The binder covers a patch of helices and loops where exposed leucines and a valine lie among acidic and other polar side chains. This surface belongs to an HD domain-containing protein from Desulfitobacterium, and the binder is a 125-residue nanobody.

Target: MPRVNRILQHRNYEEFTEKNKQAEQKRIYCRHGSDHGLAVARIAYLYLLEKYIEDRDSLPGTGTNKASVRLEESYGLGKESIYAAGILHDIGRWVEYENQEDHALAGARLARPILKDCGFTEAEMEKIVLGISEHRLPPDQTSSILGQALALADDWARDCQSCSSKATCYKYTKAMEDILI

Starting nanobody: EVQLVESGGGLVQPGGSLRLSCAASGFTSYTRATAWFRQAPGKEREGVSGIDIVLERTYYADSVKGRFTISSDNAKNTVYLQMNSLRPEDTAVYYCARGRPGRRGGLSPEDYDYWGKGTLVTVSS

Predicted starting complex, target first:
């Protein structure tokens, strides 16, 4: 994924990731480093693949020989767009620490110039930034399938079974201990 | 306890300026779309200006283009309408409206779920 690799090497991505790390130095809950962003990207992609297969198999009159119909053609989302959204979804965390702007909104704003520099089209960028902006919504309140995938993947990427802060975590639910994907 | 509070209305002479503010409170997440609507006595409510803060797009009714400017301060969860070169026909109650999370913006009232009580703008000599 050459465009995703360019994001990981982008000067602003490195800067904002470092600002996130500094802002989270004393955080006792889940931290939001580059390994979290990659986990969210992978889980969101797996979720969308499973959903795509399920949706395709439910279509009347369509045979299983539709293997050439891609996830991208069905949802308008390429693999690079899904991974870009996952690795960028939390880059605005440091902004929330500084001025209390919602990091999903700040992250969507900060992602746009990075995506442009890395060769994403305007149509791809709009889907990516909408997805990032929605990742904190309940999954049934998102307006986009990418936003839904990111919201679910962000929760599923946590290791709540072994978390030492579980008892005081205000995001924790017992369902988050289940490994679903 | 979701609230939208408009302020900045009042009496102004033709050619004057006013700045309306829409402060939101009680929302659990940011709102993608905010718009200003207006209703003059005996007329239908009409869209004036809107903003989509995710896609960074602004919308204007033809009657206000070039005179009104919408803007957002996302950290304060506040949207502004700068109204310049005011005319007597701009006299109306101005309402702020917000959509549900993820709802697209525009100038159609059916796109909005939450409404303020309005602020009166009177343009008269």
């Amino acid at each position: 994924m050459p465009r995703v690799n360019r994001i990981l090497q982008h000067r602003n991505y490195e800067e904002f990731t470092e600002k996130n790390k500094q802002a989270e130095q004393k955080r006792i809950y889940c931290r939001h480093g580059s390994d979290h962003g990659l986990a969210v990207a992978r889980i969101a992609y797996l979720y969308l693949l499973e959903k795509y297969i399920e949706d395709r198999d439910s279509l009347p009159g369509t045979g299983t020989n539709k293997a050439s119909v891609r996830l991208e053609e069905s949802y308008g989302l390429g693999k690079e767009s899904i991974y870009a959204a996952g690795i960028l979804h939390d880059i605005g965390r440091w902004v929330e620490y500084e001025n209390q702007e919602d990091h999903a909104l700040a992250g969507a704003r900060l992602a746009r110039p990075i995506l442009k520099d890395c060769g994403f089209t305007e149509a791809e960028m709009e889907k990516i930034v909408l997805g990032i902006s929605e990742h904190r919504l309940p999954p049934d309140q998102t307006s986009s399938i990418l936003g839904q995938a990111l919201a679910l993947a962000d929760d599923w990427a946590r290791d709540c079974q072994s978390c030492s802060s579980k008892a005081t975590c205000y995001k924790y639910t017992k369902a988050m201990e289940d490994i679903l994907i | 306890e979701v609230q939208l509070v408009e302020s900045g209305g009042g009496l102004v002479q033709p050619g004057g300026s006013l700045r309306l503010s829409c402060a939101a409170s009680g929302f659990t997440s940011y709102t993608r779309a905010t718009a200003w609507f207006r209703q003059a006595p005996g007329k239908e409510r009409e869209g004036v200006s809107g903003i989509d803060i995710v896609l960074e797009r602004t919308y204007y009714a033809d009657s206000v283009k070039g005179r009104f400017t919408i803007s957002s301060d996302n950290a304060k969860n506040t949207v502004y309408l700068q109204m310049n070169s005011l005319r007597p026909e701009d006299t109306a109650v101005y309402y702020c409206a917000r959509g549900r999370p993820g709802r697209r913006g525009g100038l159609s009232p059916e796109d909005y779920d939450y409404w303020g009580k309005g602020t009166l703008v009177t343009v008269s000599s």

Numbering is sequential along each chain. Nothing here is measured: the structures are computed, and each change's effect is inferred from the modelled interface. Every mutant is made from the parent, the best nanobody so far.

## Mutant 1

We begin in CDR2 with I to V at position 53, where isoleucine rests against target L105. The predicted effect is positive, and this mutant becomes the parent. Valine keeps the contact with one carbon fewer, while binder V54 loses a backbone hydrogen bond to target R112. These contacts do not explain the gain.

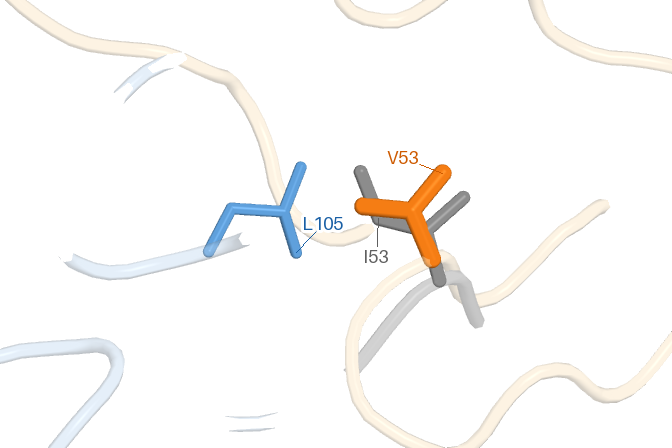
I to V at position 53 beside target L105, with the old side chain gray, the new one orange and the target blue. Throughout, dashed lines are the polar contacts of just the one model drawn; the discussion ignores those that don't recur across predictions.

## Mutant 2

Y to L at position 30, in CDR1, comes with V to P at position 54, in CDR2. The tyrosine touches target D102, L105 and S133, hydrogen-bonding to the last; the valine meets target L130 and S133. Binding is predicted to weaken greatly, and no reliable placement emerges. Lost hydrogen bonds or a proline-constrained backbone could be responsible.

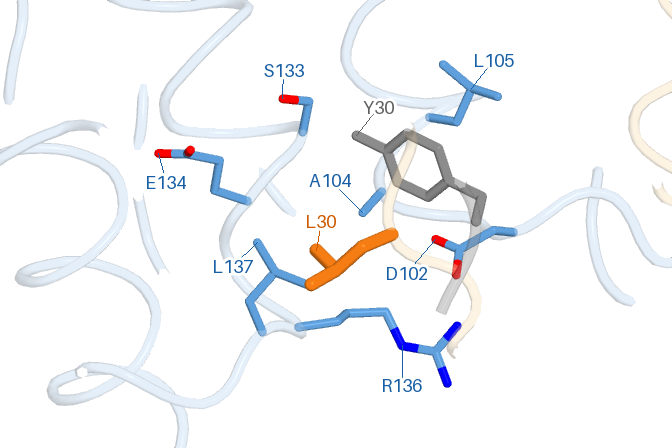
Y to L at position 30, overlaid on the parent's pose near target D102, L105 and S133.

## Mutant 3

CDR2 takes L to F at position 55 and R to T at position 57. The leucine grazes target E126 and V129, and the arginine forms a salt bridge with E126. The pair is predicted to strengthen binding and is carried forward. Phenylalanine lies against target E126, V129 and L130, while threonine makes no lasting contact. Broader nonpolar coverage of the helix may outweigh the lost salt bridge.

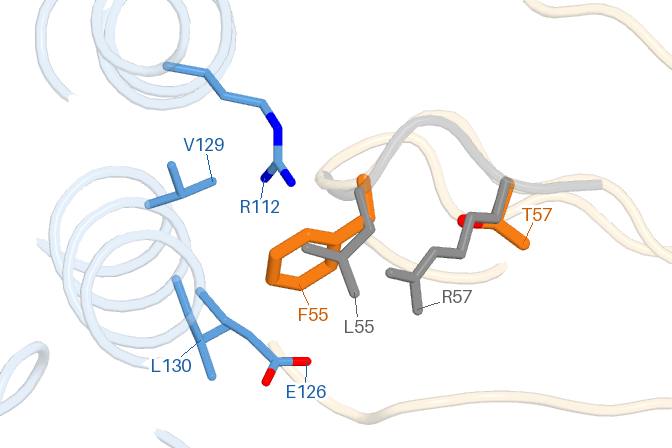
L to F at position 55 and R to T at position 57, with target R112, E126, V129 and L130.

## Mutant 4

Here S to N at position 29, in CDR1, accompanies R to P at position 104, in CDR3. The serine just brushes target L137; the arginine has no stable partner. The predicted effect is positive, so both changes enter the parent. Asparagine settles against L137, and proline has no steady contact. Binder Y30 loses its hydrogen bond to target S133's side chain but keeps the one to its backbone. Closer packing or a stiffer CDR3 might supply the gain.

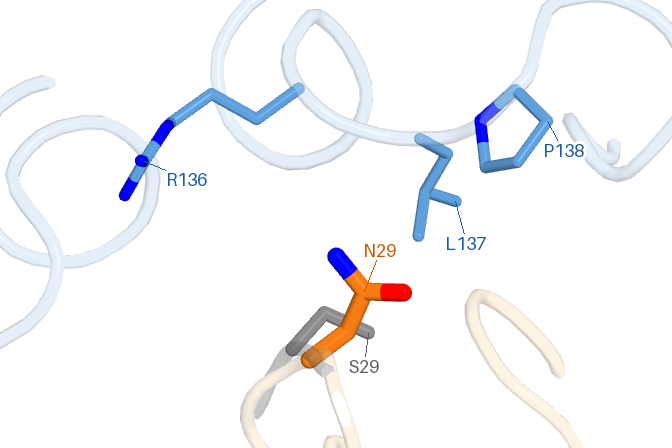
S to N at position 29, with target R136, L137 and P138.

## Mutant 5

Y to S at position 30 replaces a side chain that contacts target D102 and L105 and bonds to the S133 backbone. The predicted effect is strongly negative. Serine still makes that bond but loses the packing. Binder F55, A75 and G102 also lose contacts with target L130, N99 and S143, respectively, suggesting that the ring helps seat the whole nanobody.

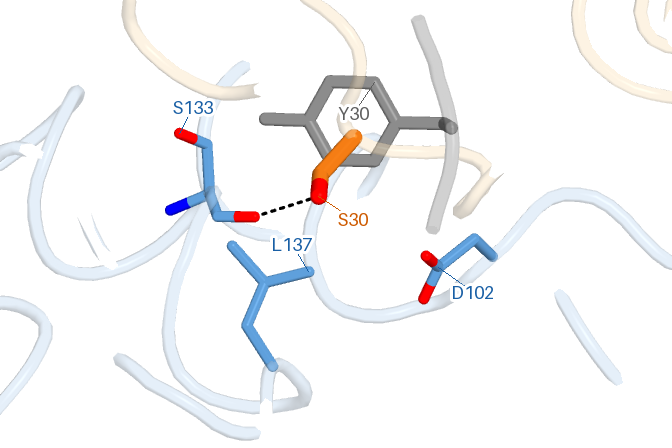
Y to S at position 30 near target D102, S133 and L137, with the parent overlaid on the new pose.

## Mutant 6

V to T at position 53 is paired with P to A at position 101, in CDR3. The old residues touch target L105 and L137, respectively. Predicted binding falls sharply, leaving the docking uncertain. A hydroxyl beside leucine may be unfavorable, or losing proline may loosen the loop.

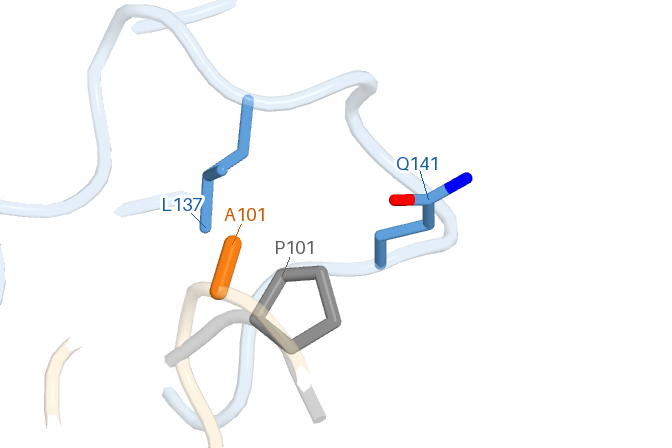
P to A at position 101, with target L137 and Q141.

## Mutant 7

Now take F to L at position 55 and G to A at position 102, in CDR3. The ring covers target E126, V129 and L130, and the glycine backbone hydrogen-bonds to target S143. This is predicted to weaken binding, so the parent stays. Leucine retains only E126; alanine touches target E134, T142 and S143 without the hydrogen bond. Either loss could matter, although binder Y30 and V54 regain contacts.

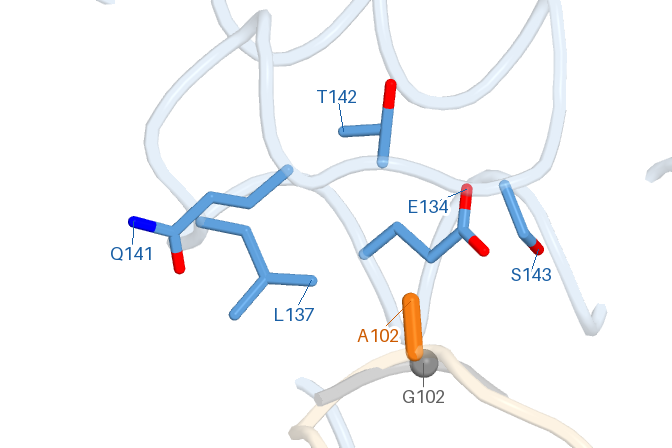
G to A at position 102, with target E134, T142 and S143.

## Mutant 8

Y to L at position 30 returns alone, replacing the partner of target D102, L105 and the S133 backbone. A large loss of binding is predicted. Leucine touches L105 and S133 but misses D102, and its side chain cannot hydrogen-bond. Hydrophobic bulk alone seems insufficient here.

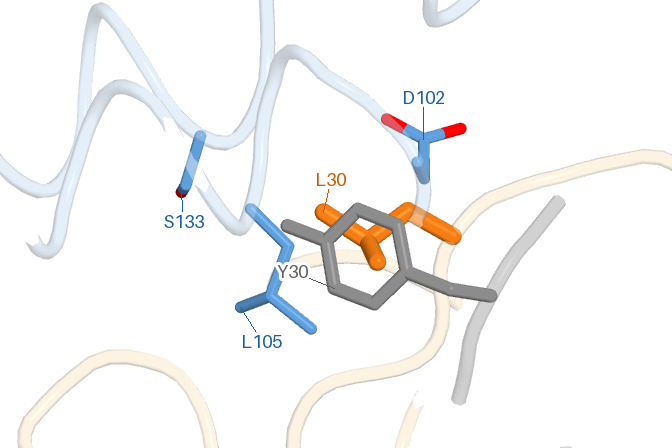
Y to L at position 30, with target D102, L105 and S133.

## Mutant 9

The changes are V to Y at position 53, against target L105, and F to M at position 55, against target E126, V129 and L130. Their predicted effect is strongly negative, with no dependable arrangement of the complex. Tyrosine may crowd a small space, and flexible methionine may substitute poorly for a flat ring.

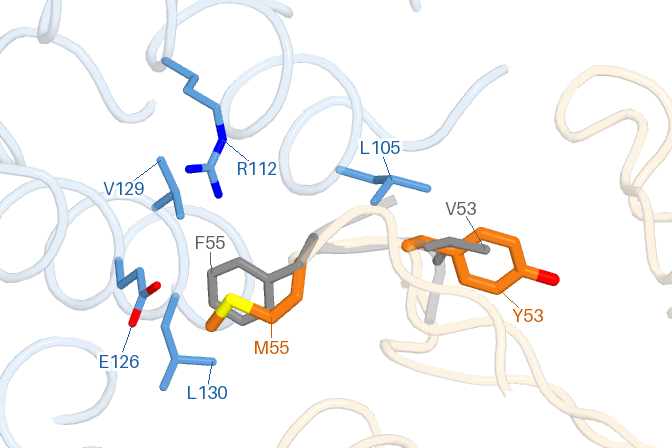
V to Y at position 53 and F to M at position 55, with target L105, E126, V129 and L130.

## Mutant 10

Y to N at position 30 joins V to Y at position 54. Both old residues contact target S133, and the tyrosine also meets target D102 and L105. Much weaker binding is predicted. The placement is too uncertain to interpret, but a ring added in CDR2 apparently cannot make up for the one removed from CDR1.

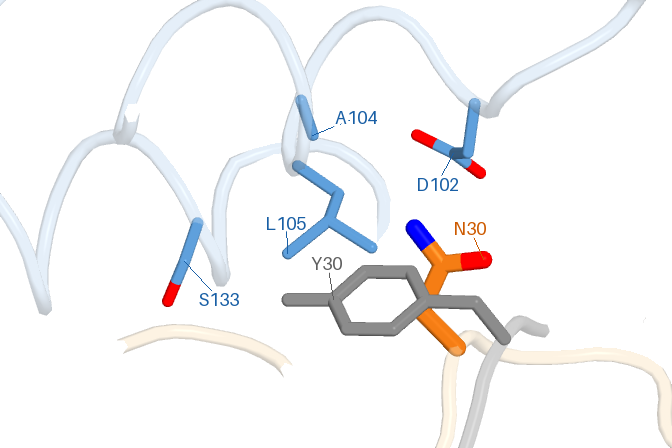
Y to N at position 30, overlaid on the parent's pose near target D102, L105 and S133.

## Mutant 11

Consider V to S at position 53 with G to K at position 102. The valine touches target L105, and the glycine backbone bonds to target S143. Together they are predicted to weaken binding severely, and the nanobody finds no convincing position. Serine offers leucine little nonpolar surface, while lysine may not fit where glycine does.

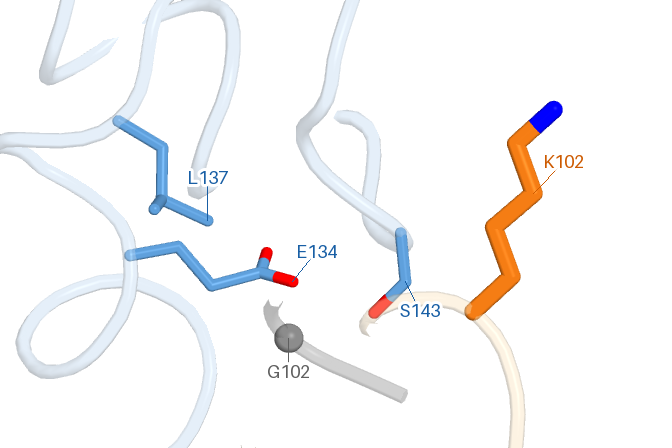
G to K at position 102, overlaid on the parent's pose near target E134, L137 and S143.

## Mutant 12

Y to Q at position 30 and V to I at position 54 alter two partners of target S133, the first also touching target D102 and L105. The predicted effect is large and negative. Glutamine hydrogen-bonds to D102, and isoleucine stays against S133. Loss of the ring's packing is a plausible cause, though isoleucine may contribute.

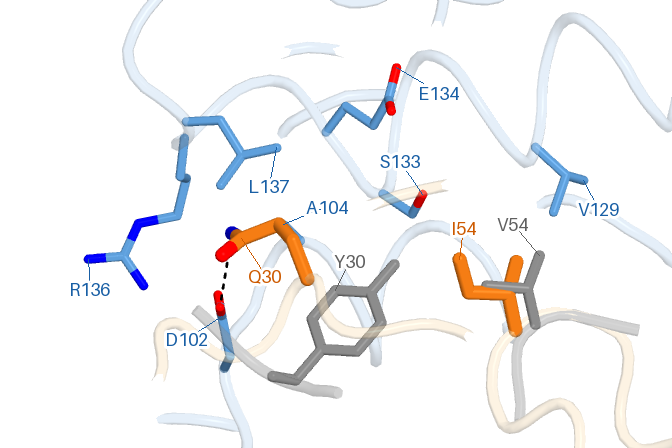
Y to Q at position 30 and V to I at position 54 near target D102 and S133, with the parent overlaid on the new pose.

## Mutant 13

V to I at position 54 now comes with T to S at position 57. The valine rests on target S133; the threonine has no regular contact. Predicted binding weakens. Isoleucine keeps S133, serine remains unengaged, and binder Y30 regains a hydrogen bond to S133. The contacts leave the decline unexplained.

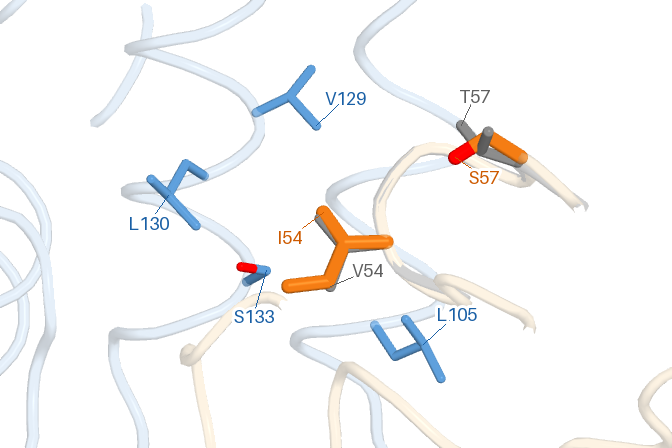
V to I at position 54 and T to S at position 57, with target L105, V129, L130 and S133.

## Mutant 14

Two CDR2 neighbors change: V to Y at position 54, against target S133, and E to Q at position 56, which skims target R109. The predicted effect is strongly negative, and no trustworthy pose results. The ring may be too large, or the negative charge near arginine may matter despite the light contact.

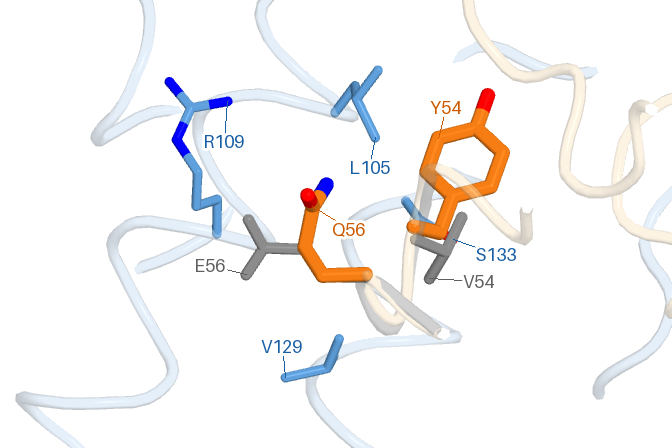
V to Y at position 54 and E to Q at position 56, overlaid on the parent's pose near target R109 and S133.

## Mutant 15

This mutant combines V to I at position 54 and P to D at position 101, replacing partners of target S133 and L137, respectively. It is predicted to weaken binding greatly, and its placement is unresolved. A charge beside leucine could be costly, perhaps compounded by extra bulk at position 54.

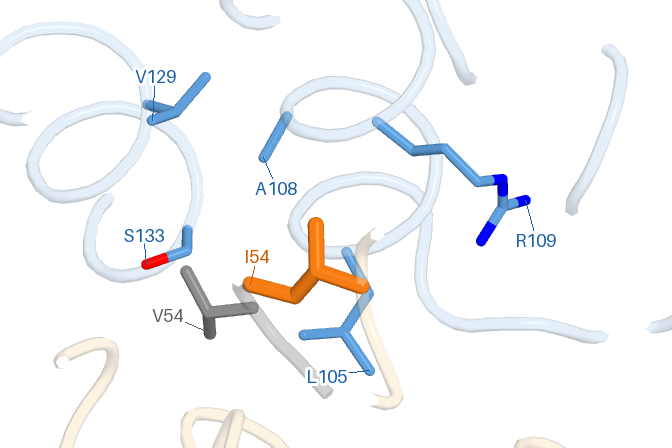
V to I at position 54, with target L105, V129 and S133.

## Mutant 16

Y to N at position 30 appears alone, at the contact with target D102, L105 and the S133 backbone. The predicted effect is negative. Asparagine only grazes target L137, and binder F55 loses target L130. Again the ring seems to matter, though the contacts do not show why asparagine costs less than serine or leucine.

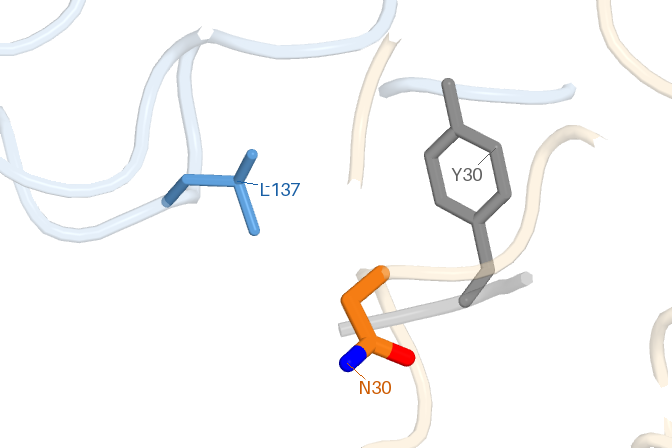
Y to N at position 30 near target L137, with the parent overlaid on the new pose.

## Mutant 17

N to E at position 29 replaces an amide lying against target L137. The change is predicted to weaken binding and is not kept. Glutamate still touches L137, and binder Y30 regains its bond to the side chain of target S133. No lost contact accounts for this; a charge may suit the leucine less well.

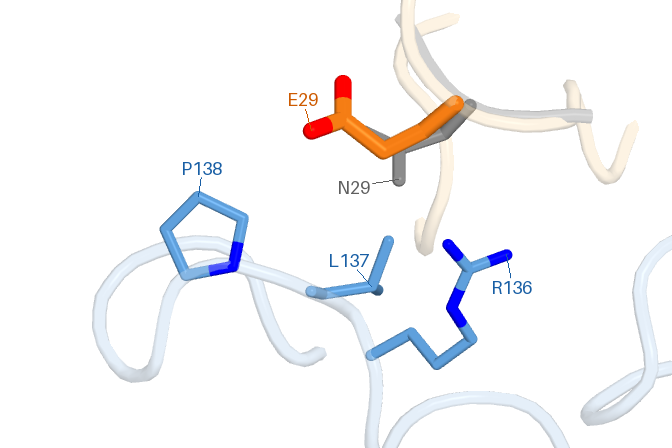
N to E at position 29, with target R136, L137 and P138.

## What the predictions favor

The best design is mutant 4, carrying N29, V53, F55, T57 and P104. It is predicted to bind far better than the start, with moderate confidence in its modelled interface.

Final nanobody: EVQLVESGGGLVQPGGSLRLSCAASGFTNYTRATAWFRQAPGKEREGVSGIDVVFETTYYADSVKGRFTISSDNAKNTVYLQMNSLRPEDTAVYYCARGRPGRPGGLSPEDYDYWGKGTLVTVSS

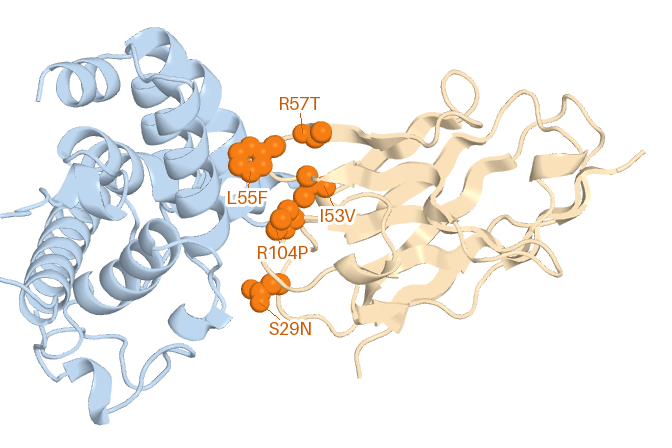
The final complex, with the target pale blue, the binder pale orange and side chains that differ from the start as orange spheres.

Most clearly, the predictions favor tyrosine at binder position 30, packing against target D102 and L105 while hydrogen-bonding to the S133 backbone. Every mutant replacing it fares worse.

In CDR2, valine is preferred to isoleucine at position 53, beside target L105. Paired changes also suggest a compact valine at 54, against target S133, and an aromatic ring at 55, across target E126, V129 and L130. The salt bridge from position 57 appears dispensable alongside that ring.

Target L137 seems best served by uncharged binder residues, N29 and P101, and target S143 by the backbone of binder G102. Framework residues N74 and A75 add contacts but remain untested. The predictions discourage glutamate at position 29. More tentatively, because the changes come in pairs, they discourage polar or bulky residues at 53, proline or larger residues at 54, and replacement of the proline and glycine at 101 and 102.